The binder covers a mostly helical surface of 4-carboxymuconolactone decarboxylase from Nonomuraea, where aromatic and aliphatic side chains sit among charged and polar ones. All structures and binding effects described here are computed predictions rather than measurements.

Target sequence: MKEPLNFAMTVEHLFAEVWSREAISDRDRRLLLVGLLVGQGLDEAVEVQLETALRTGDLSAEELRETVVFLTHYAGWARGARLNALAEDLIDRVIMN

Starting 83-residue minibinder: SSLGFMSLDELIDFAKDFMEQQKSPKKALNPINVFVTYLYMFREELKDEDDDVADALKELIKEALEIRDEQMEEVLELRRKQQ

Modelled complex:
């Protein structure tokens, strides 16, 4: 199957082709995706990505707070405030207990 | 919709087949995480279509999150054993 860009194609093709490319890392892809999801206001999807990263150690609490600082300047006040609340709640539930 | 010609029933069938494939103990965590993200994006794009679409996506998201949680625990267990 050809790689489908921005169309409702098989999710399996997207995972097999897009996430296997080597020019950027999986971590790069995760951070790009988080930024996109924050910009779209999809807080539940943001939580899924950040919780996984914290629990697996792929992002530290420090790295997550730096991500929030960076994204807040570009996502707008309302989205930045929600992102900060979400991130601190995740850190409290996953790391600081 | 961003689904092209795919009907709701076809989306549900595809999603269930994909999620069943992700239950293998050797699957990586990233595919299911990305799939959950697509489900949230579909829910947002289709939120005004009708209640049947919203209900189907809600249940698919719930099932996908359960698979993700199980895979995450497996990854964490493997990392603990390697330390």
């Amino acid at each position: 199957m050809k790689e489908p860009l921005n169309f409702a194609m098989t999710v399996e093709h997207l995972f097999a082709e897009v996430w296997s490319r080597e020019a950027i890392s999986d971590r790069d892809r995760r951070l790009l995706l988080v930024g996109l999801l924050v910009g779209q206001g999809l807080d539940e999807a943001v939580e899924v990505q950040l919780e996984t990263a914290l629990r697996t150690g792929d992002l530290s609490a420090e790295e997550l707070r730096e991500t929030v600082v960076f994204l807040t300047h570009y996502a707008g006040w309302a989205r930045g405030a929600r992102l900060n609340a979400l991130a601190e709640d995740l850190i409290d539930r996953v790391i600081m207990n | 919709s961003s689904l092209g010609f795919m009907s709701l029933d076809e989306l549900i069938d595809f999603a269930k087949d994909f999620m069943e494939q992700q239950k293998s103990p050797k699957k990586a965590l990233n595919p299911i995480n990305v799939f959950v993200t697509y489900l949230y994006m579909f829910r947002e794009e289709l939120k005004d279509e009708d209640d049947d679409v919203a209900d189907a996506l809600k249940e698919l998201i719930k099932e996908a999150l359960e698979i993700r949680d199980e895979q995450m625990e497996e990854v964490l267990e493997l990392r603990r054993k390697q330390q």

Binder helix 1 rests on target V11 and F15. Helix 2 runs across target F15, W19, L33, L37 and L42, while helix 3 follows the target from V48 to T56. Each step modifies the current lead, initially this starting design.

## Step 1: L3F/L29A/V36R

Swapped into the current lead, L3F/L29A/V36R severely impairs predicted binding. No reliable pose emerges. L3 had no stable contact, but L29A shortens a side chain lying against target T52, and V36R puts charge where valine met target V48. Either could be costly.

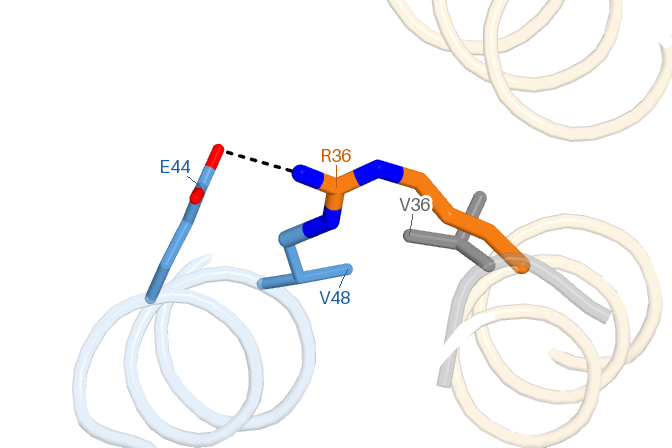
V36R near target E44 and V48, with the old side chain gray, the new one orange and target residues blue. The close-ups each come from a single predicted structure, whose polar contacts are dashed; the text counts only contacts that most of the models share.

## Step 2: L29T/Y40R

Judged against the current lead, L29T/Y40R confers much weaker predicted binding. In helix 2, L29 covered target T52 and Y40 lay against target E44 and A45. Arginine might seem a good partner for that glutamate, but the variant cannot be placed with confidence.

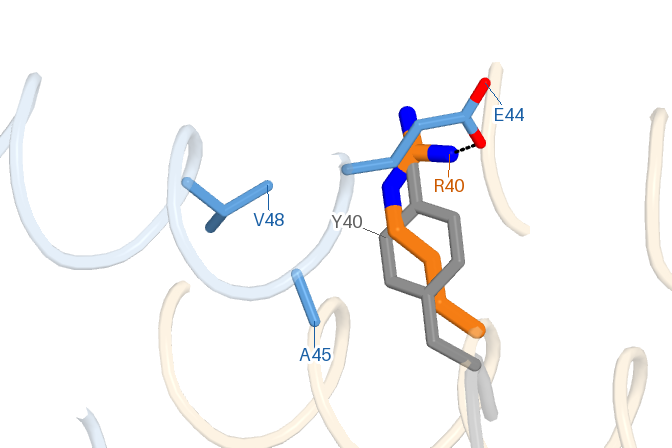
Y40R beside target E44, A45 and V48.

## Step 3: F14M/E44I

For F14M/E44I, the computed verdict is unfavorable. Binder M14 still meets target V11, and I44 still meets target L42. With the partners unchanged, the contacts don't explain the decline.

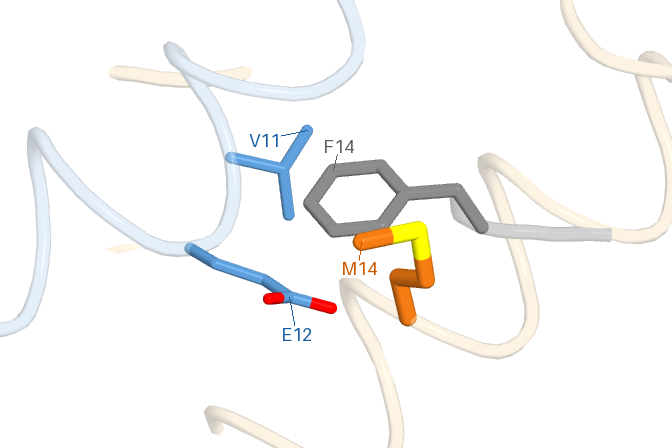
F14M near target V11 and E12, with the old binder overlaid on the new pose.

## Step 4: F18H/V36M/E44M/R68N

Introducing F18H/V36M/E44M/R68N sharply reduces modelled binding. The pose becomes uncertain. Binder R68 hydrogen-bonded to target T52 and the V48 backbone and paired with E51, a network asparagine is probably too short to span. The other changes disturb packing against target V11, F15, V48 and L42, so no single cause is isolated.

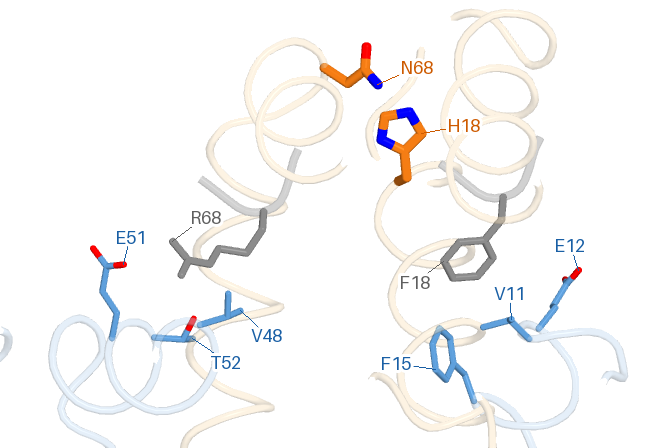
R68N and F18H overlaid on the earlier pose, near target V11, F15, V48, E51 and T52.

## Step 5: F14V/V36Y/L65N

Relative to the current lead, F14V/V36Y/L65N gives far poorer predicted binding. Without a dependable pose, plausible causes include a smaller side chain over target V11 and crowding by tyrosine at target V48, which binder L65 only grazed.

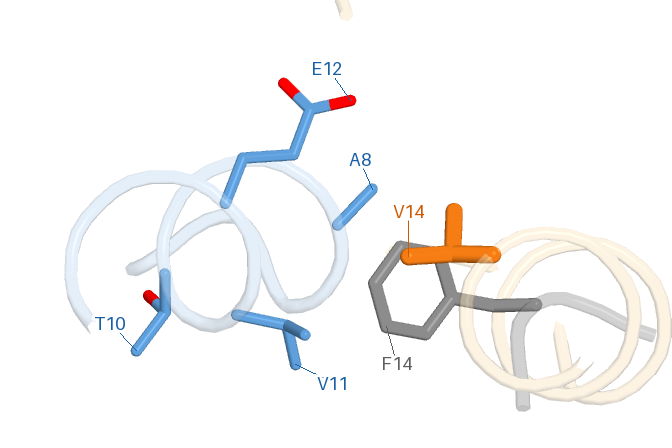
F14V beside target A8, V11 and E12.

## Step 6: Q21D/L29N/T37F/Y38I

Looking at Q21D/L29N/T37F/Y38I, the prediction is unfavorable. Binder F37 keeps contact with target L33 and L37 but cannot make threonine's hydrogen bond to Q49. N29 leaves target T52, I38 trades target L14 for F7 and V11, and D21 has no stable partner. The new packing apparently fails to cover the losses.

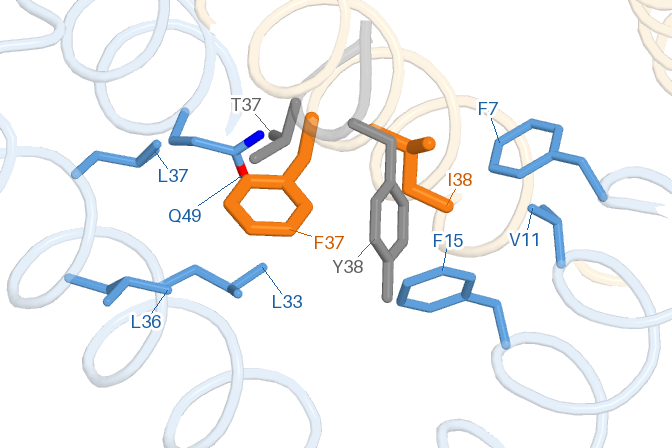
T37F and Y38I among target F7, V11, F15, L33, L37 and Q49.

## Step 7: F35W/M72Q

Placed in the current lead, F35W/M72Q weakens predicted binding. Binder F35 sat on target V11 and F15, and M72 on target T52 and R55. Extra bulk at the first site or polarity at the second may be unwelcome, though the new geometry is unresolved.

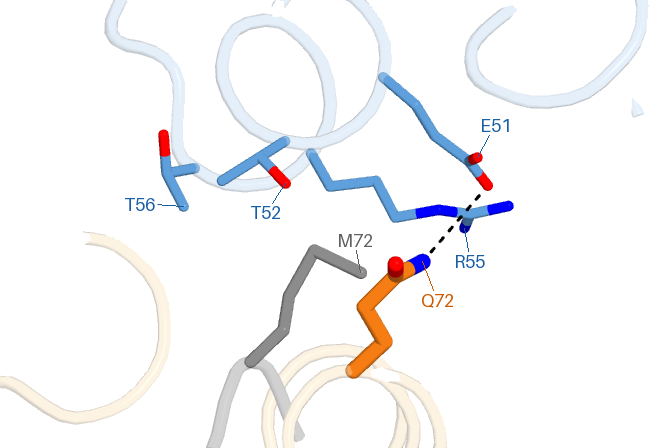
M72Q near target T52, R55 and T56.

## Step 8: R43K/E44W/R79Y

Compared with the current lead, R43K/E44W/R79Y shows diminished computed binding. Binder R43 formed a salt bridge with target E44, binder E44 touched target L42, and R79 hydrogen-bonded to the target T56 backbone. No trustworthy pose shows which interactions survive.

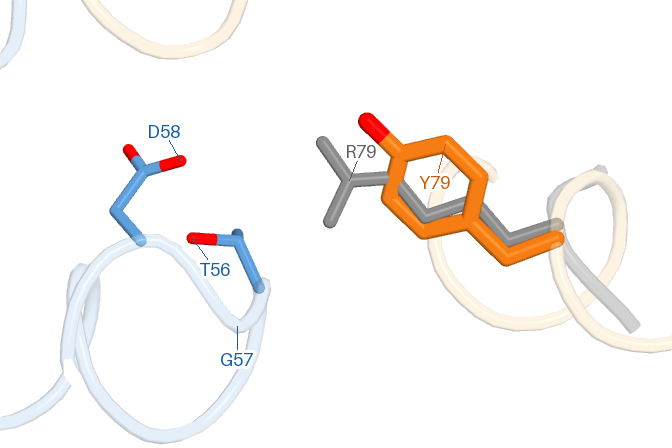
R79Y beside target T56, G57 and D58.

## Step 9: L65A/M72W

The predicted verdict on L65A/M72W is unfavorable. Both changes lie in helix 3. A rigid indole may fit target T52 and R55 less well than flexible methionine, but the binder's placement is too uncertain to tell.

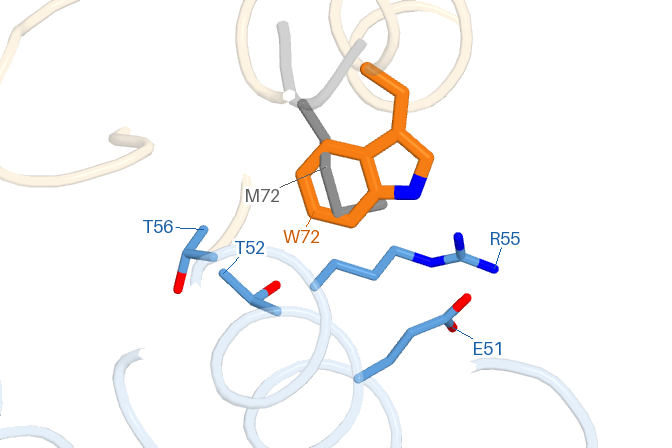
M72W near target T52, R55 and T56.

## Step 10: L11A/K27R/R79M

Swapping in L11A/K27R/R79M boosts predicted binding. Where lysine had no lasting contact, binder R27 pairs with target D26 and hydrogen-bonds to the W19 backbone, despite target R29 nearby. M79 keeps packing against target T56 without the hydrogen bond, and A11 stays unengaged. The pose also shifts, making credit hard to assign. All three changes carry forward.

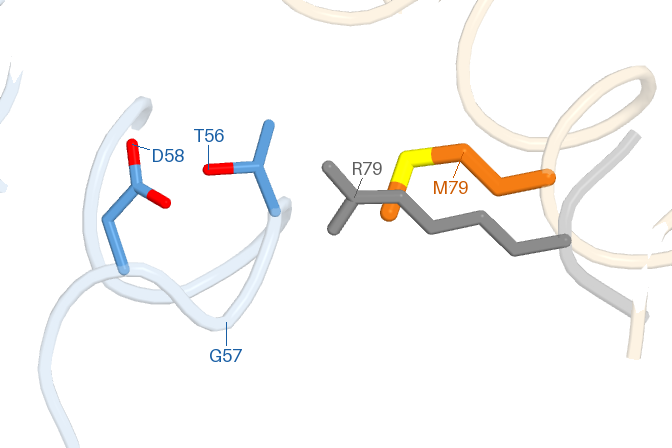
R79M beside target T56, G57 and D58.

## Step 11: P31L/V53L

Judged against the new lead, P31L/V53L confers improved modelled binding. Binder L31 meets target F15 as proline did, and binder Q22 and R27 now join it there. Leucine may steady helix 2, while L53, which has no target partner, could act through the fold. Both are kept.

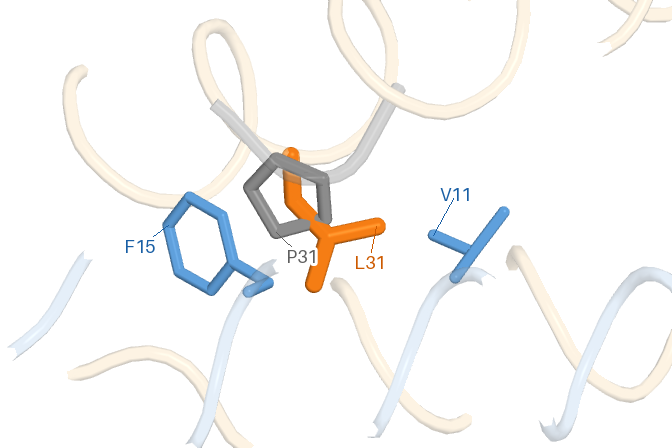
P31L near target V11 and F15.

## Step 12: R27H/L60I

For R27H/L60I, the prediction is roughly neutral. Binder H27 gives up target F15 and the D26 salt bridge, while position 60 stays off the interface. That bridge therefore seems dispensable here. The current lead stands.

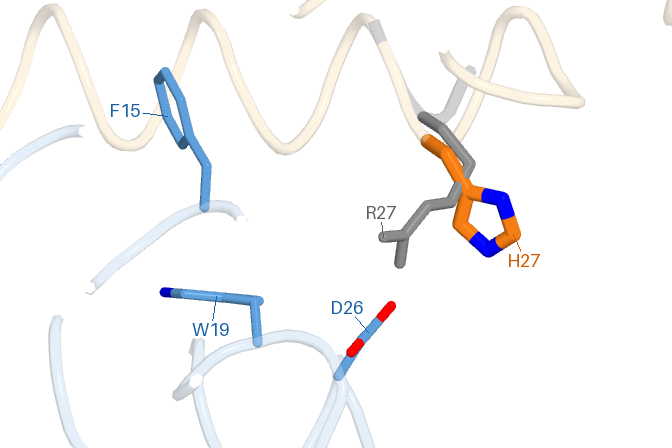
R27H near target F15, W19 and D26.

## Step 13: F18L/F42H/R43V/E44H

Introducing F18L/F42H/R43V/E44H leaves predicted binding about the same. Binder L18 loses target E12 and F15, and V43 loses the bridge to target E44, suggesting neither interaction is essential. The histidines retain contact with target F7 and L42. Nothing carries forward.

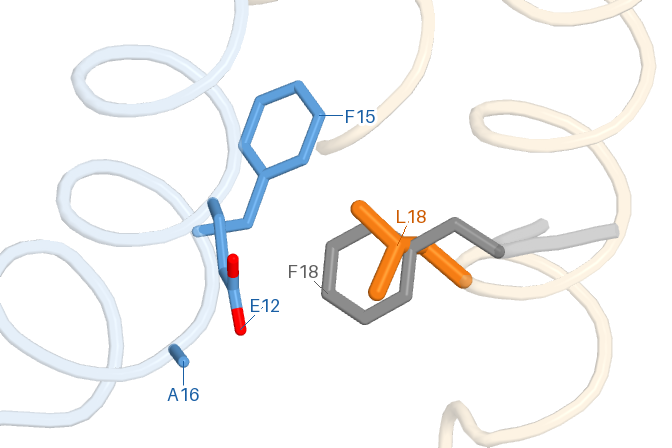
F18L beside target E12, F15 and A16.

## Step 14: F14H/Q22H/L65S

Against the current lead, F14H/Q22H/L65S confers weaker computed binding. Binder H14 moves from target A8 to hydrogen-bond with E12, H22 only brushes target F15, and S65 loses a marginal contact with target V48. The new bond apparently does not offset the lost packing.

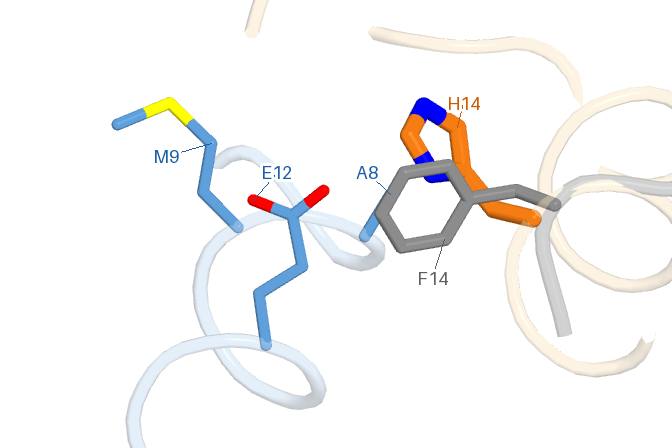
F14H near target A8, M9 and E12.

## Step 15: F5H/N33F/F35L

Looking at F5H/N33F/F35L, the predicted verdict is strongly unfavorable. Binder F33 rests on target Q49, abandoning asparagine's hydrogen bond to T52. Binder R68 also loses its bond to the target V48 backbone, so the ring may disturb neighboring helix 3. H5 loosens from the target's N-terminus, while L35 keeps target F7 and V11.

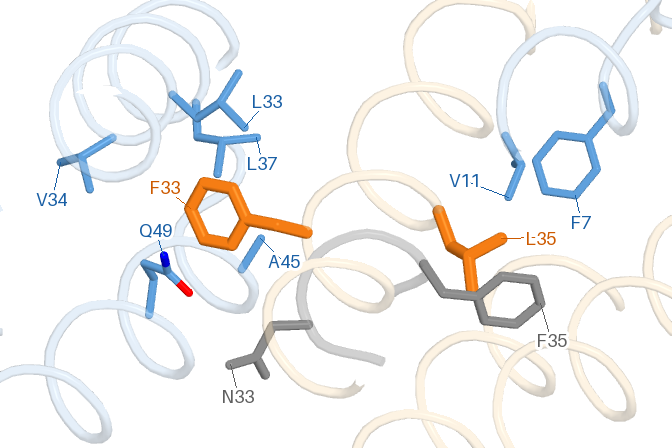
N33F and F35L among target F7, V11, L33 and Q49.

## Step 16: L3I/R27Q

Swapped into the current lead, L3I/R27Q hardly alters predicted binding. Neither new residue holds a target contact, and losing the bridge to target D26 again appears tolerable. Neither change is kept.

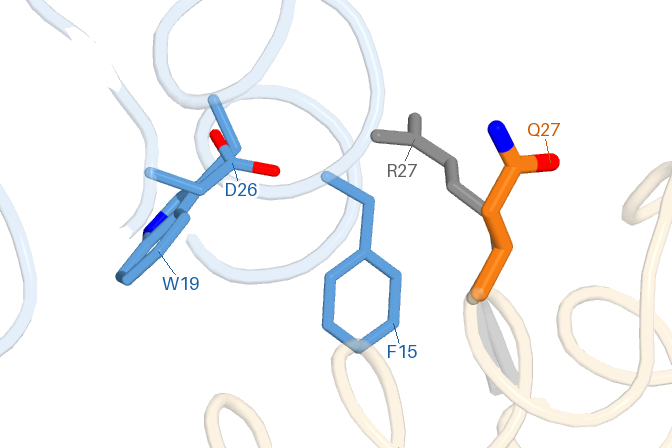
R27Q near target F15, W19 and D26.

## Step 17: A15T/N33D/T37A/M41I

Relative to the current lead, A15T/N33D/T37A/M41I gives stronger predicted binding. Binder D33 keeps the hydrogen bond to target T52, adding a salt bridge to R30 and a backbone hydrogen bond with Q49. T15 gains target F15, while A37 and I41 retain only target L33 and L37, respectively. Adding charge without bulk at position 33 is an attractive explanation, though not isolated. All four changes carry forward.

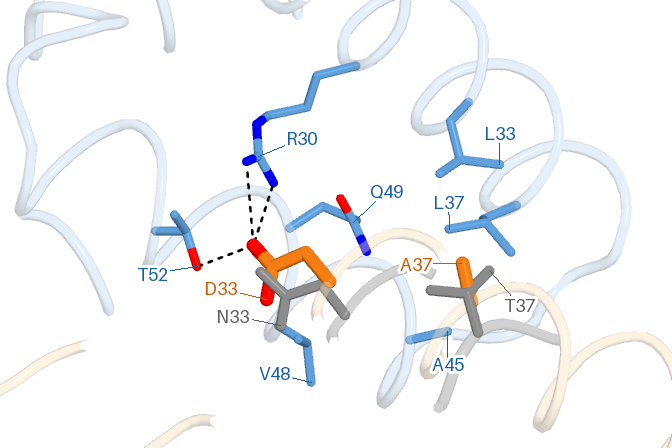
N33D and T37A among target R30, L33, Q49 and T52.

## Step 18: Q22W/A37Q

For Q22W/A37Q, the computed verdict is heavily unfavorable. Binder W22 reaches target F15, and Q37 recovers target L37 and a hydrogen bond to Q49. However, the pose shifts, and binder A11, T15 and R27 lose their packing against target F7, F15 and W19. The larger side chains may unseat the binder.

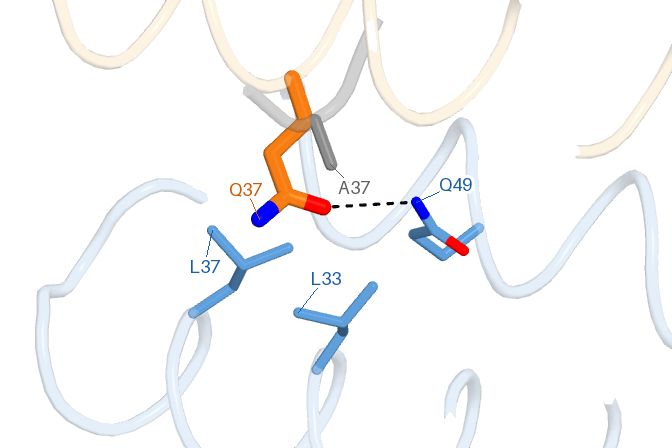
A37Q beside target L33, L37 and Q49.

## Step 19: T15M/F35I/Y38W

Adding T15M/F35I/Y38W leaves modelled binding essentially unchanged. All three new side chains touch target F7, and W38 also reaches target L5 and T10. In the shifted pose, binder N30 loses target W19 and D26, so gains and losses may cancel. The current lead stays.

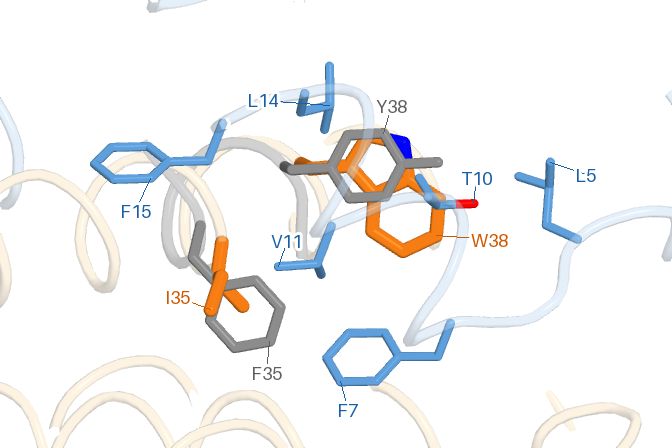
Y38W and F35I among target L5, F7, T10, V11 and L14.

## What the predictions favor

The best design comes from step 17 and is predicted to bind far better than the start. It carries L11A/A15T/K27R/P31L/N33D/T37A/M41I/V53L/R79M.

Final sequence: SSLGFMSLDEAIDFTKDFMEQQKSPKRALNLIDVFVAYLYIFREELKDEDDDLADALKELIKEALEIRDEQMEEVLELMRKQQ

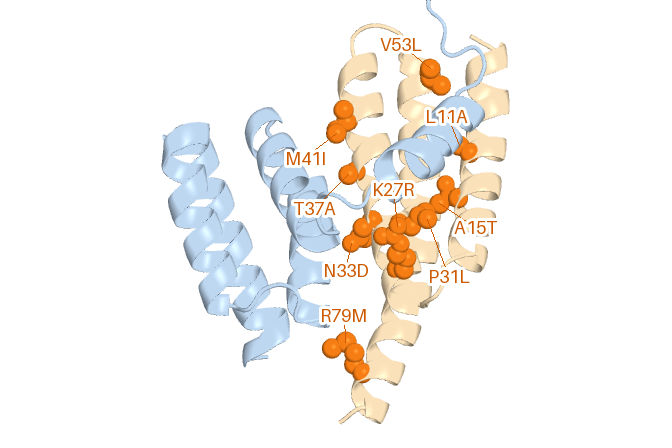
The final complex, with the target pale blue, the binder pale orange and side chains differing from the start as orange spheres.

Because every step combined changes, individual preferences are inferences. Helix 2 carries most of the interface. The predictions favor hydrophobic side chains at binder 31, 34, 35 and 38, covering target F7, V11, L14, F15 and W19. They also favor aspartate at binder 33, between target R30 and T52, and a small residue at binder 37 against target L33.

Along the target stretch from E44 to T56, the favored designs keep binder L29, V36, Y40 and M72 for packing and R68 for its polar network. Binder positions 27 and 43 look more forgiving, despite their salt bridges. The predictions argue against bulky residues at binder 33, 36 and 37, and against trading established packing for an extra hydrogen bond.